# Reading an Edge-Strand Interface: a Minibinder Against an IrrE-like Domain

The target is the IrrE N-terminal-like domain-containing protein from *Weissella*. Its H62, E63 and H66 belong to an HExxH motif, a pattern best known from zinc metallopeptidases. The structures and the verdicts on binding below all came from computer models; nothing here was measured at the bench.

Target sequence: MEFELLEEEVDKLICSQNIELYFDEFEVDDPDTVIIRENKPAIIIINTNFNTDVPVVARKAHELSHVLYGSSEPSLYNFSIGLRNEAEVIANTGMVNILAHLSFKHTPLEYRNPYNFMEAFHLPVLTYENTVIDAITDVQYEY

Starting binder sequence: NEIIIIISFPGIVIPFPKGPESLEELKEQIKVAKRLIKLIKKMGISPEDKRELVEILEEFLKEFEEELEEFEKGAEEDEEEEQ

This is the structural model for those sequences.
Amino acid sequence: MEFELLEEEVDKLICSQNIELYFDEFEVDDPDTVIIRENKPAIIIINTNFNTDVPVVARKAHELSHVLYGSSEPSLYNFSIGLRNEAEVIANTGMVNILAHLSFKHTPLEYRNPYNFMEAFHLPVLTYENTVIDAITDVQYEY
Amino acid sequence: NEIIIIISFPGIVIPFPKGPESLEELKEQIKVAKRLIKLIKKMGISPEDKRELVEILEEFLKEFEEELEEFEKGAEEDEEEEQ
Repeated sequence: MEFELLEEEVDKLICSQNIELYFDEFEVDDPDTVIIRENKPAIIIINTNFNTDVPVVARKAHELSHVLYGSSEPSLYNFSIGLRNEAEVIANTGMVNILAHLSFKHTPLEYRNPYNFMEAFHLPVLTYENTVIDAITDVQYEY
Repeated sequence: NEIIIIISFPGIVIPFPKGPESLEELKEQIKVAKRLIKLIKKMGISPEDKRELVEILEEFLKEFEEELEEFEKGAEEDEEEEQ
């Protein structure tokens, strides 16, 4: 239910970026996809059959983060293991920042609980603790 | 041809105009490109977008497969020289 409102806000953000959003059934081990094109809308495809504990709202934010924060130089993207890892780290950080902003923009700093956030989105503490604390702290409070 | 395709988790990036840097990376990119073509044909995107994306990926696949031949030819020549 909180995720329904949050997902609605993420969907608005995707729409505001002129990104086409699709849902398709692929294999359980096929990931979500984002396609970034010059002079055409980016395309996000969520695999509704993807076997993951991460909620759809976070997966949408992750793909959106590739569009917002990824490199805009086409010649720098390739299928290398090293490049893939760096791009995913950037996308995961952007995902956390998007979700934190939308979740806490009306919450005073002293009430922002990073561990409840990580539990809600199924983000492992060992991996995300510092990223989440930084993101939550940086959210500007909106009256 | 300025299109970036990222398959998130794991992410996949298709370079322009630069190819893969190792034989293992090249083989993986060929496998992923073939998988991407199959997925794109099944996606709910417009037929025009499907044709465009498939055409681009098939062009990259052709280039990758030609480069794979060069890697394999080079390996065979090195083996012969060591004899």

## How the starting design sat

The binder was a small protein with one strand and two helices. Its strand, I3 to S8, lay along the target strand running from D32 to R37. The backbones of E2, I4, I6 and S8 paired with those of the target's E38, I36, V34 and D32. Past the strand, F9 rested on the target's F50. Helix 1 placed V32 on F79, R35 in a salt bridge with D30, and L39 against F26 and D30. In helix 2, D49 and E52 formed salt bridges with the target's R37 and K40, while L53 covered I35.

Each candidate below changed the parent sequence, meaning the best design so far. A candidate became the new parent only if it was predicted to bind better.

## The strand and the outer loops

The first candidate carried I3->L and I6->Y. In the parent sequence, I3 lay against the target's R37, while I6 paired with V34 through its backbone and touched V34 and H66 with its side chain. Following the two replacements, the target was predicted to be bound about as well as by the parent sequence, which therefore stood. L3 made only light contact with I35, I36, R37 and Y77. Y6 kept the pairing with V34 and reached I36 and A87 as well as H66. The pose shifted, and these contacts do not show why the wider reach brought no gain.

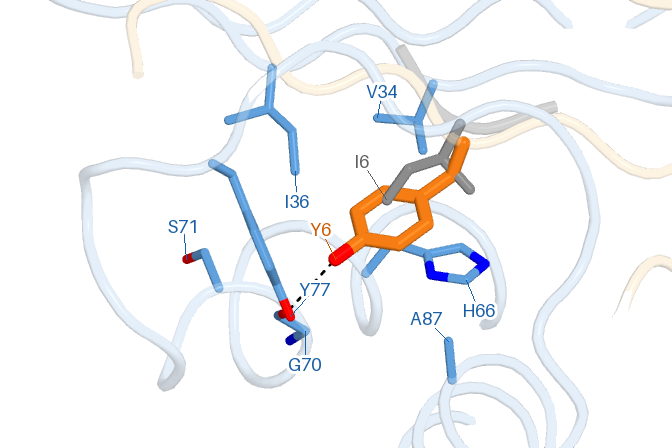
Close-up of I6->Y, with the old side chain in gray, the new one in orange and target residues, among them V34, I36, H66 and A87, in blue. In every panel, a dashed line is a polar contact in that particular model; the description keeps to bonds found in a majority of the models.

The next candidate combined N1->S and K18->H, both in loops. Neither N1 nor K18 had a steady contact with the target. Carrying this pair, the binder was predicted to be essentially unchanged in binding relative to the parent sequence. S1 brushed E38 and H18 brushed G82 and L83. Such slight contacts would be expected to matter little, and the parent was kept.

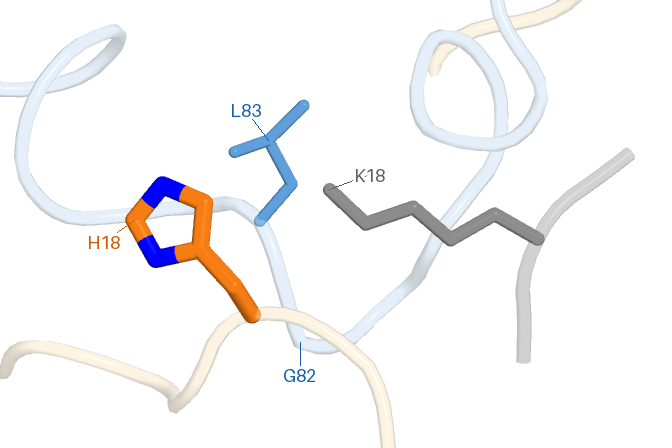
Close-up of K18->H, the old binder laid onto the new pose, with the target's G82 and L83.

## The proline loop and helix 1

Here P15->D was joined to L39->I. P15, in the loop before helix 1, had no steady target contact; L39 lay against the target's F26 and D30. The binder was altered by both replacements, and its predicted grip on the target was greatly loosened. The model could not place this candidate with confidence, so there are no new contacts to interpret. The pair also cannot be separated: either the loop or the helix might have been at fault. The parent sequence stayed.

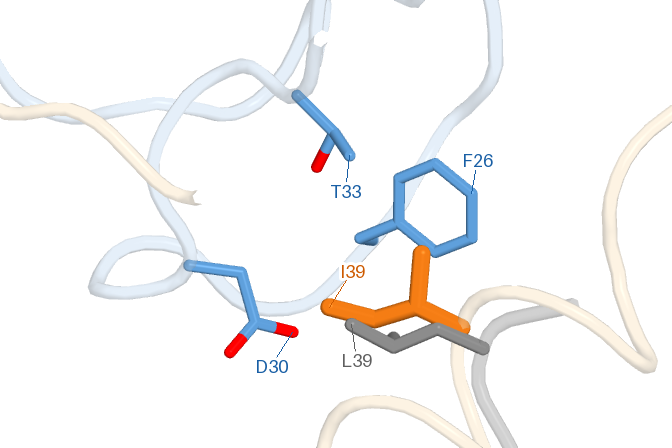
Close-up of L39->I, with the target's F26, D30 and T33.

## Along the strand

I6->Y was then tried alone. The old isoleucine, as before, paired with V34 and touched V34 and H66. The predicted outcome, with the parent sequence as the point of comparison, was close to a wash. Y6 lay against I36, H66 and A87 and formed a hydrogen bond with H66, but F9 lost its contact with F50 as the pose shifted. Perhaps the tyrosine's gains were offset by that loss. The parent remained in place.

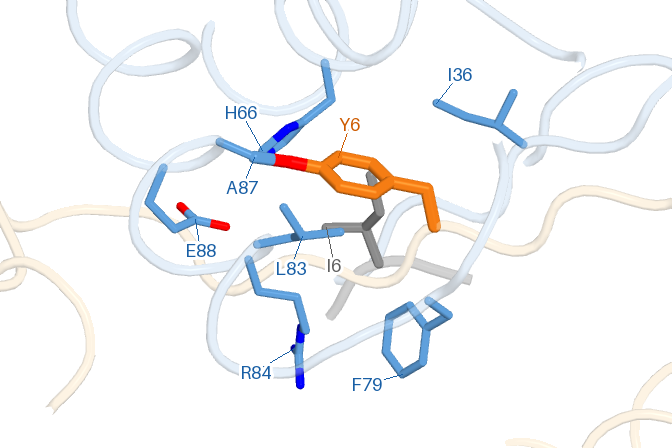
Close-up of I6->Y, with target residues including I36, H66 and A87.

I3->L was also tested by itself, at the position that rested on R37. Following this replacement, the target was predicted to be bound about as well as by the parent sequence, which was retained. L3 still rested on R37, and V32 in helix 1 picked up a contact with I81. Leucine and isoleucine are equally greasy and alike in size, which probably explains the small effect.

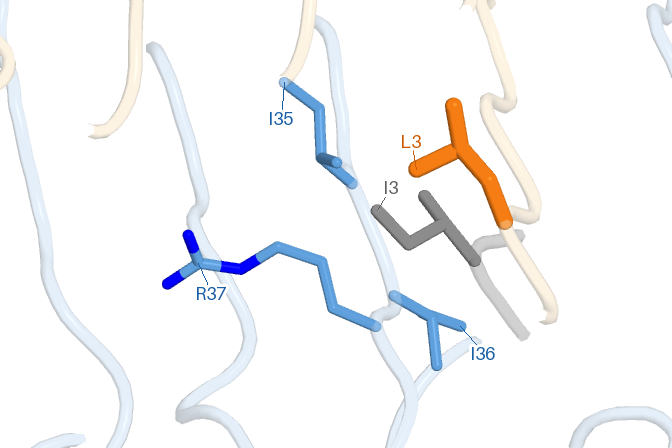
Close-up of I3->L, with the target's I35, I36 and R37.

E2->S addressed the start of the strand. E2 paired with the backbone of E38 and touched E38 and P74, but its negative charge sat close to that of E38. Carrying serine instead, the binder was predicted to be about unchanged in binding, and the parent sequence was not replaced. S2 kept the backbone pairing and lost the side-chain contacts. Relief from the repulsion may have been balanced by the loss of contact.

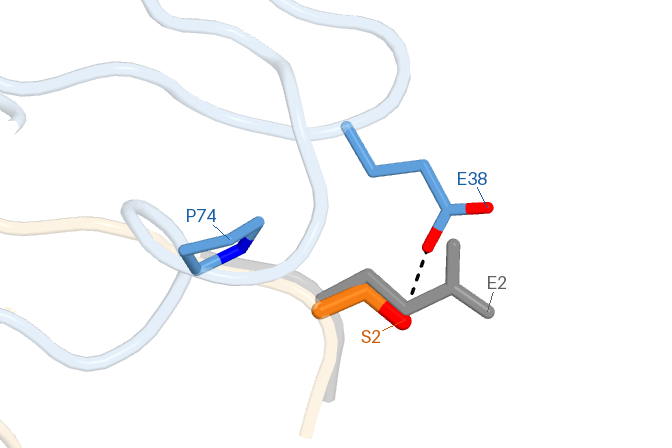
Close-up of E2->S, with the target's E38 and P74.

At the far end of the strand, S8->A removed a hydroxyl. S8 had paired with the backbone of D32 and formed hydrogen bonds with E63 and H66. The binder was altered by this single replacement, yet its predicted grip on the target was kept much as it was. The pose shifted: A8 now paired with the backbone of I36, I3 met H62, I4 met P31, and F9 left F50. Alanine's side chain cannot form hydrogen bonds, so the new pairing and contacts may have compensated. The parent stayed.

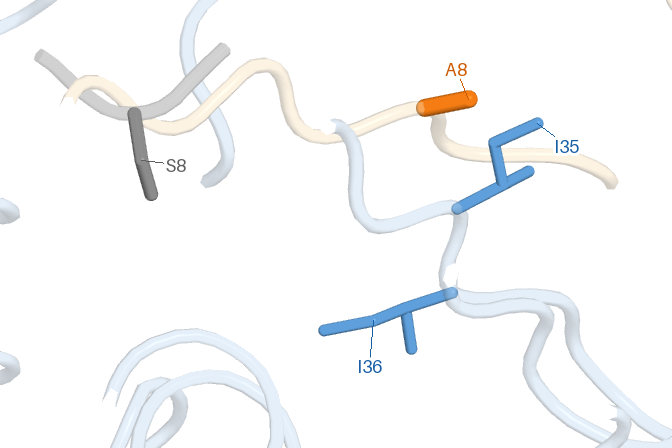
Close-up of S8->A, the old binder laid onto the new pose, with the target's I35 and I36.

## Supporting positions in loop and helix

The next candidate paired I12->L with L36->Y. I12 had no steady contact with the target, and L36 only grazed F79. The predicted outcome for the pair, against the parent sequence, was again roughly a wash. L12 lightly touched E88, while Y36 had no steady contact. Both positions lay at the margin of the interface, which fits the small effect. The parent was unchanged.

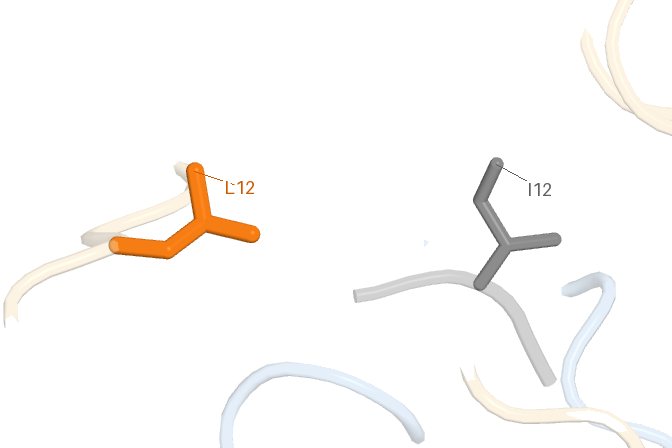
Close-up of I12->L, the old binder laid onto the new pose, with no target residue near enough to be drawn.

P15->L came together with D49->Q. P15 touched nothing steadily; D49, in helix 2, formed a salt bridge with R37 but also sat near the acidic E20. Following these replacements, the target was predicted to be bound far worse than by the parent sequence, which stood. Once more the model gave no trustworthy placement. Glutamine is uncharged and cannot form the salt bridge, which may have contributed, but P15 had changed too, so the cause stays open.

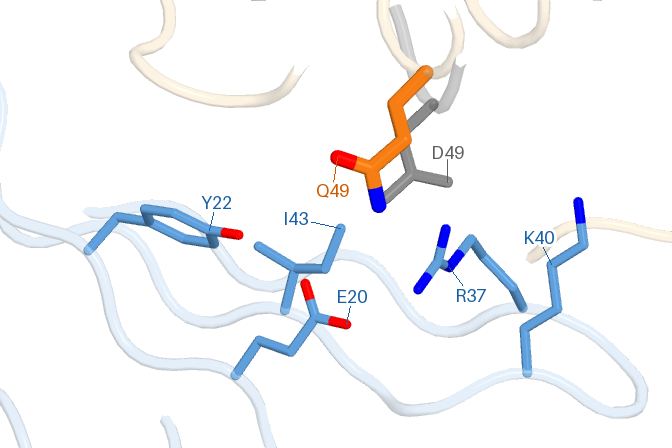
Close-up of D49->Q, with target residues including E20, R37 and K40.

F9->K replaced the aromatic ring that rested on F50. Carrying lysine there, the binder was predicted to be about unchanged in binding relative to the parent sequence, which was kept. The pose shifted, and K9 lay against both P31 and F50. The long carbon chain of lysine can still cover greasy surface, a likely reason the change was tolerated.

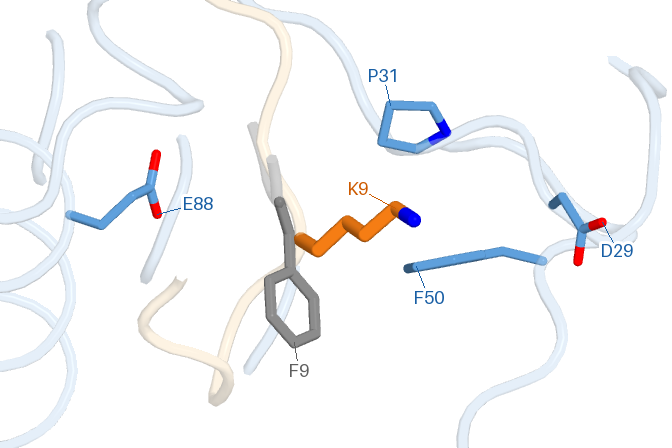
Close-up of F9->K, with the target's D29, P31, F50 and E88.

## Where strand and helix 1 meet the target together

I6->Y returned, now joined by R35->L. I6 paired with V34 and touched V34 and H66; R35, in helix 1, held a salt bridge with D30. The binder was altered by the two replacements, and its grip on the target was predicted to be tightened. This candidate became the new parent sequence. Y6 kept its pairing with V34, touched I36, H66 and A87, and its side chain formed a hydrogen bond with the backbone of S71. L35 gave up the salt bridge and lay against P31, which L39 now also touched. P10 gained D29 and F50, while F9 lost F50. Since I6->Y alone had made little difference, the gain probably depended on R35->L, either by itself or in combination; R35->L was never tested alone.

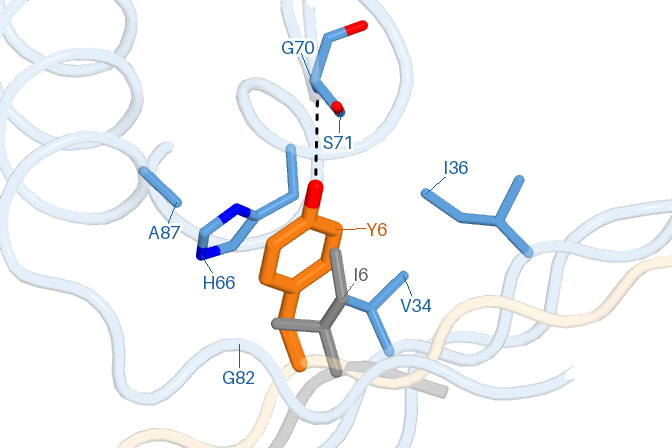
Close-up of I6->Y, with target residues including V34, H66, S71 and A87.

With Y6 and L35 in the parent, I7->N and K18->H followed. I7 lay against P31, and K18 just grazed L83. The predicted outcome for the pair, compared with this parent sequence, was a loss. N7 still touched P31 and added a hydrogen bond with T33, but S8 exchanged its hydrogen bond with E63 for one with E88, and E2 lost a backbone hydrogen bond to E38. H18 had no steady contact. A polar side chain may suit the spot beside P31 poorly, though the pairing leaves this unproven. The parent stayed.

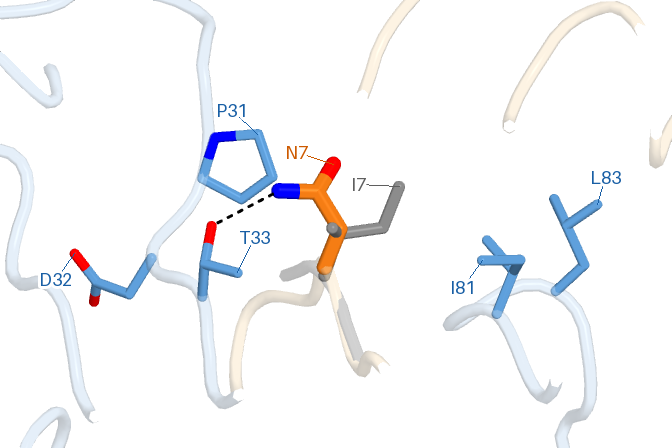
Close-up of I7->N, with target residues including P31, D32 and T33.

## The strand's start and the loop beyond its end

E2->R reversed the charge at the strand's start. E2 held E38 through backbone hydrogen bonds. Following this replacement, the target was predicted to be bound far better than by the parent sequence, and R2 was carried into the new parent. R2 kept the backbone bonds and lay against S75. I4 gained I36, F9 regained F50, and P10 exchanged D29 for D32. A positive charge near the acidic E38 is the likeliest benefit, although the model showed no salt bridge between them.

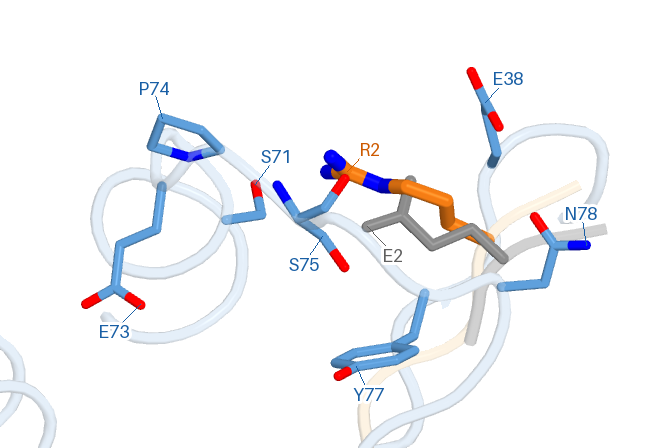
Close-up of E2->R, with target residues including E38, E73, P74 and S75.

P10->N changed the loop just past the strand. P10 touched D32, F50, T52, V54 and R59, and its backbone formed a hydrogen bond to T52. Carrying asparagine, the binder was predicted to be severely impaired in binding, and the parent sequence was kept. N10 retained only a hydrogen bond with T52. I7 gained L83 and V13 gained E88, but I4 lost I36, F9 lost F50, and N1 lost its backbone bond to E38. The polar side chain probably could not replace proline's broad nonpolar contact.

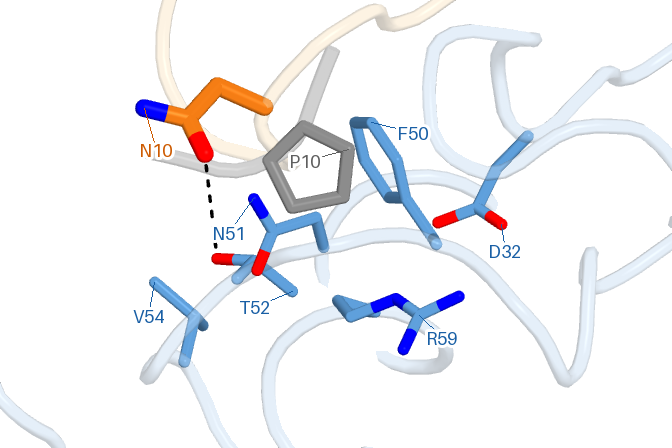
Close-up of P10->N, with target residues including F50, T52, V54 and R59.

I12->V and I40->V each trimmed a side chain. I12 lightly touched F50; I40, in helix 1, had no steady target contact. The binder was altered by both replacements, and its predicted grip was loosened. Neither valine had a steady contact, and elsewhere N1 lost E38, I4 lost I36 and P10 lost D32. The direct contacts do not explain the loss, and the two changes cannot be told apart. The parent stood.

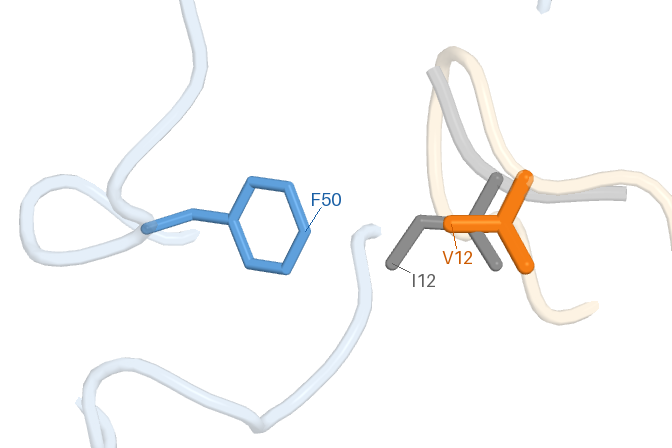
Close-up of I12->V, with the target's F50.

F9->G was combined with L39->M. F9 lay against P31 and F50, and L39 against F26, D30 and P31. The predicted outcome, set against the parent sequence, was a large loss. G9 grazed P31, H62, E63 and E88, and M39 kept only F26. S8 and R2 gained hydrogen bonds, but P10 lost D32 and F50, and I4 lost I36. Glycine has no side chain with which to cover F50, a likely part of the cause, though L39->M may share it.

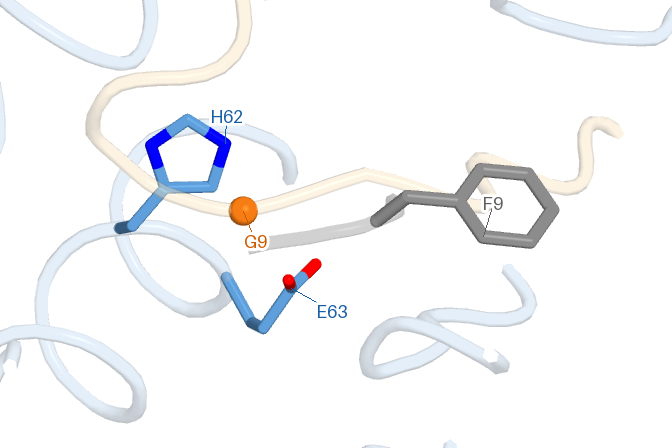
Close-up of F9->G, the old binder laid onto the new pose, with the target's H62 and E63.

## The finished interface

The best design overall was therefore the parent carrying E2->R, I6->Y and R35->L, predicted to bind far better than the starting design.

Final binder sequence: NRIIIYISFPGIVIPFPKGPESLEELKEQIKVAKLLIKLIKKMGISPEDKRELVEILEEFLKEFEEELEEFEKGAEEDEEEEQ

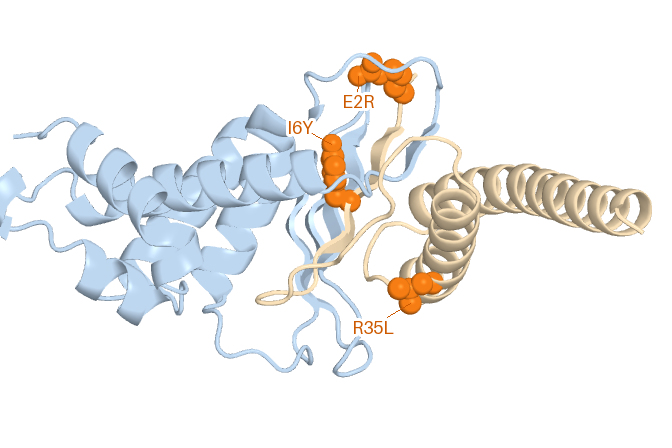
The whole final complex, target in pale blue and binder in pale orange, with the side chains that differ from the start shown as orange spheres.

## What this target wants from a binder

The predictions favor a strand that pairs with the target from D32 to E38. At its start, position 2 should carry a positive charge near E38: arginine was predicted to help greatly, whereas serine, tried in an earlier parent, merely matched glutamate. Position 3 accepts either isoleucine or leucine. Position 6 suits a tyrosine reaching I36, H66 and A87, but its benefit appeared only alongside leucine at position 35, which meets P31. Position 7 seems to prefer a greasy residue, with some doubt because asparagine was tested only in a pair. Position 8 tolerates the loss of its hydroxyl.

Beyond the strand, P10 is the clearest position to protect, since asparagine alone was predicted to be very costly. Position 9 needs a side chain long enough to cover P31 and F50; phenylalanine and lysine both served, while glycine failed in company with L39->M. L39 is best left as leucine, and P15 as proline, because every candidate that changed either was predicted to bind far worse, though always with a second change present. The acidic D49 and E52 suit the target's basic R37 and K40, and the one candidate lacking D49's charge fared badly, again with P15 altered.

What the predictions advise against is a negative charge beside E38, a polar side chain in place of P10, and an empty space over F50. They also counsel caution with residues that hardly touch the target: trimming I12 and I40 together was predicted to weaken binding, even though neither had a firm contact to lose.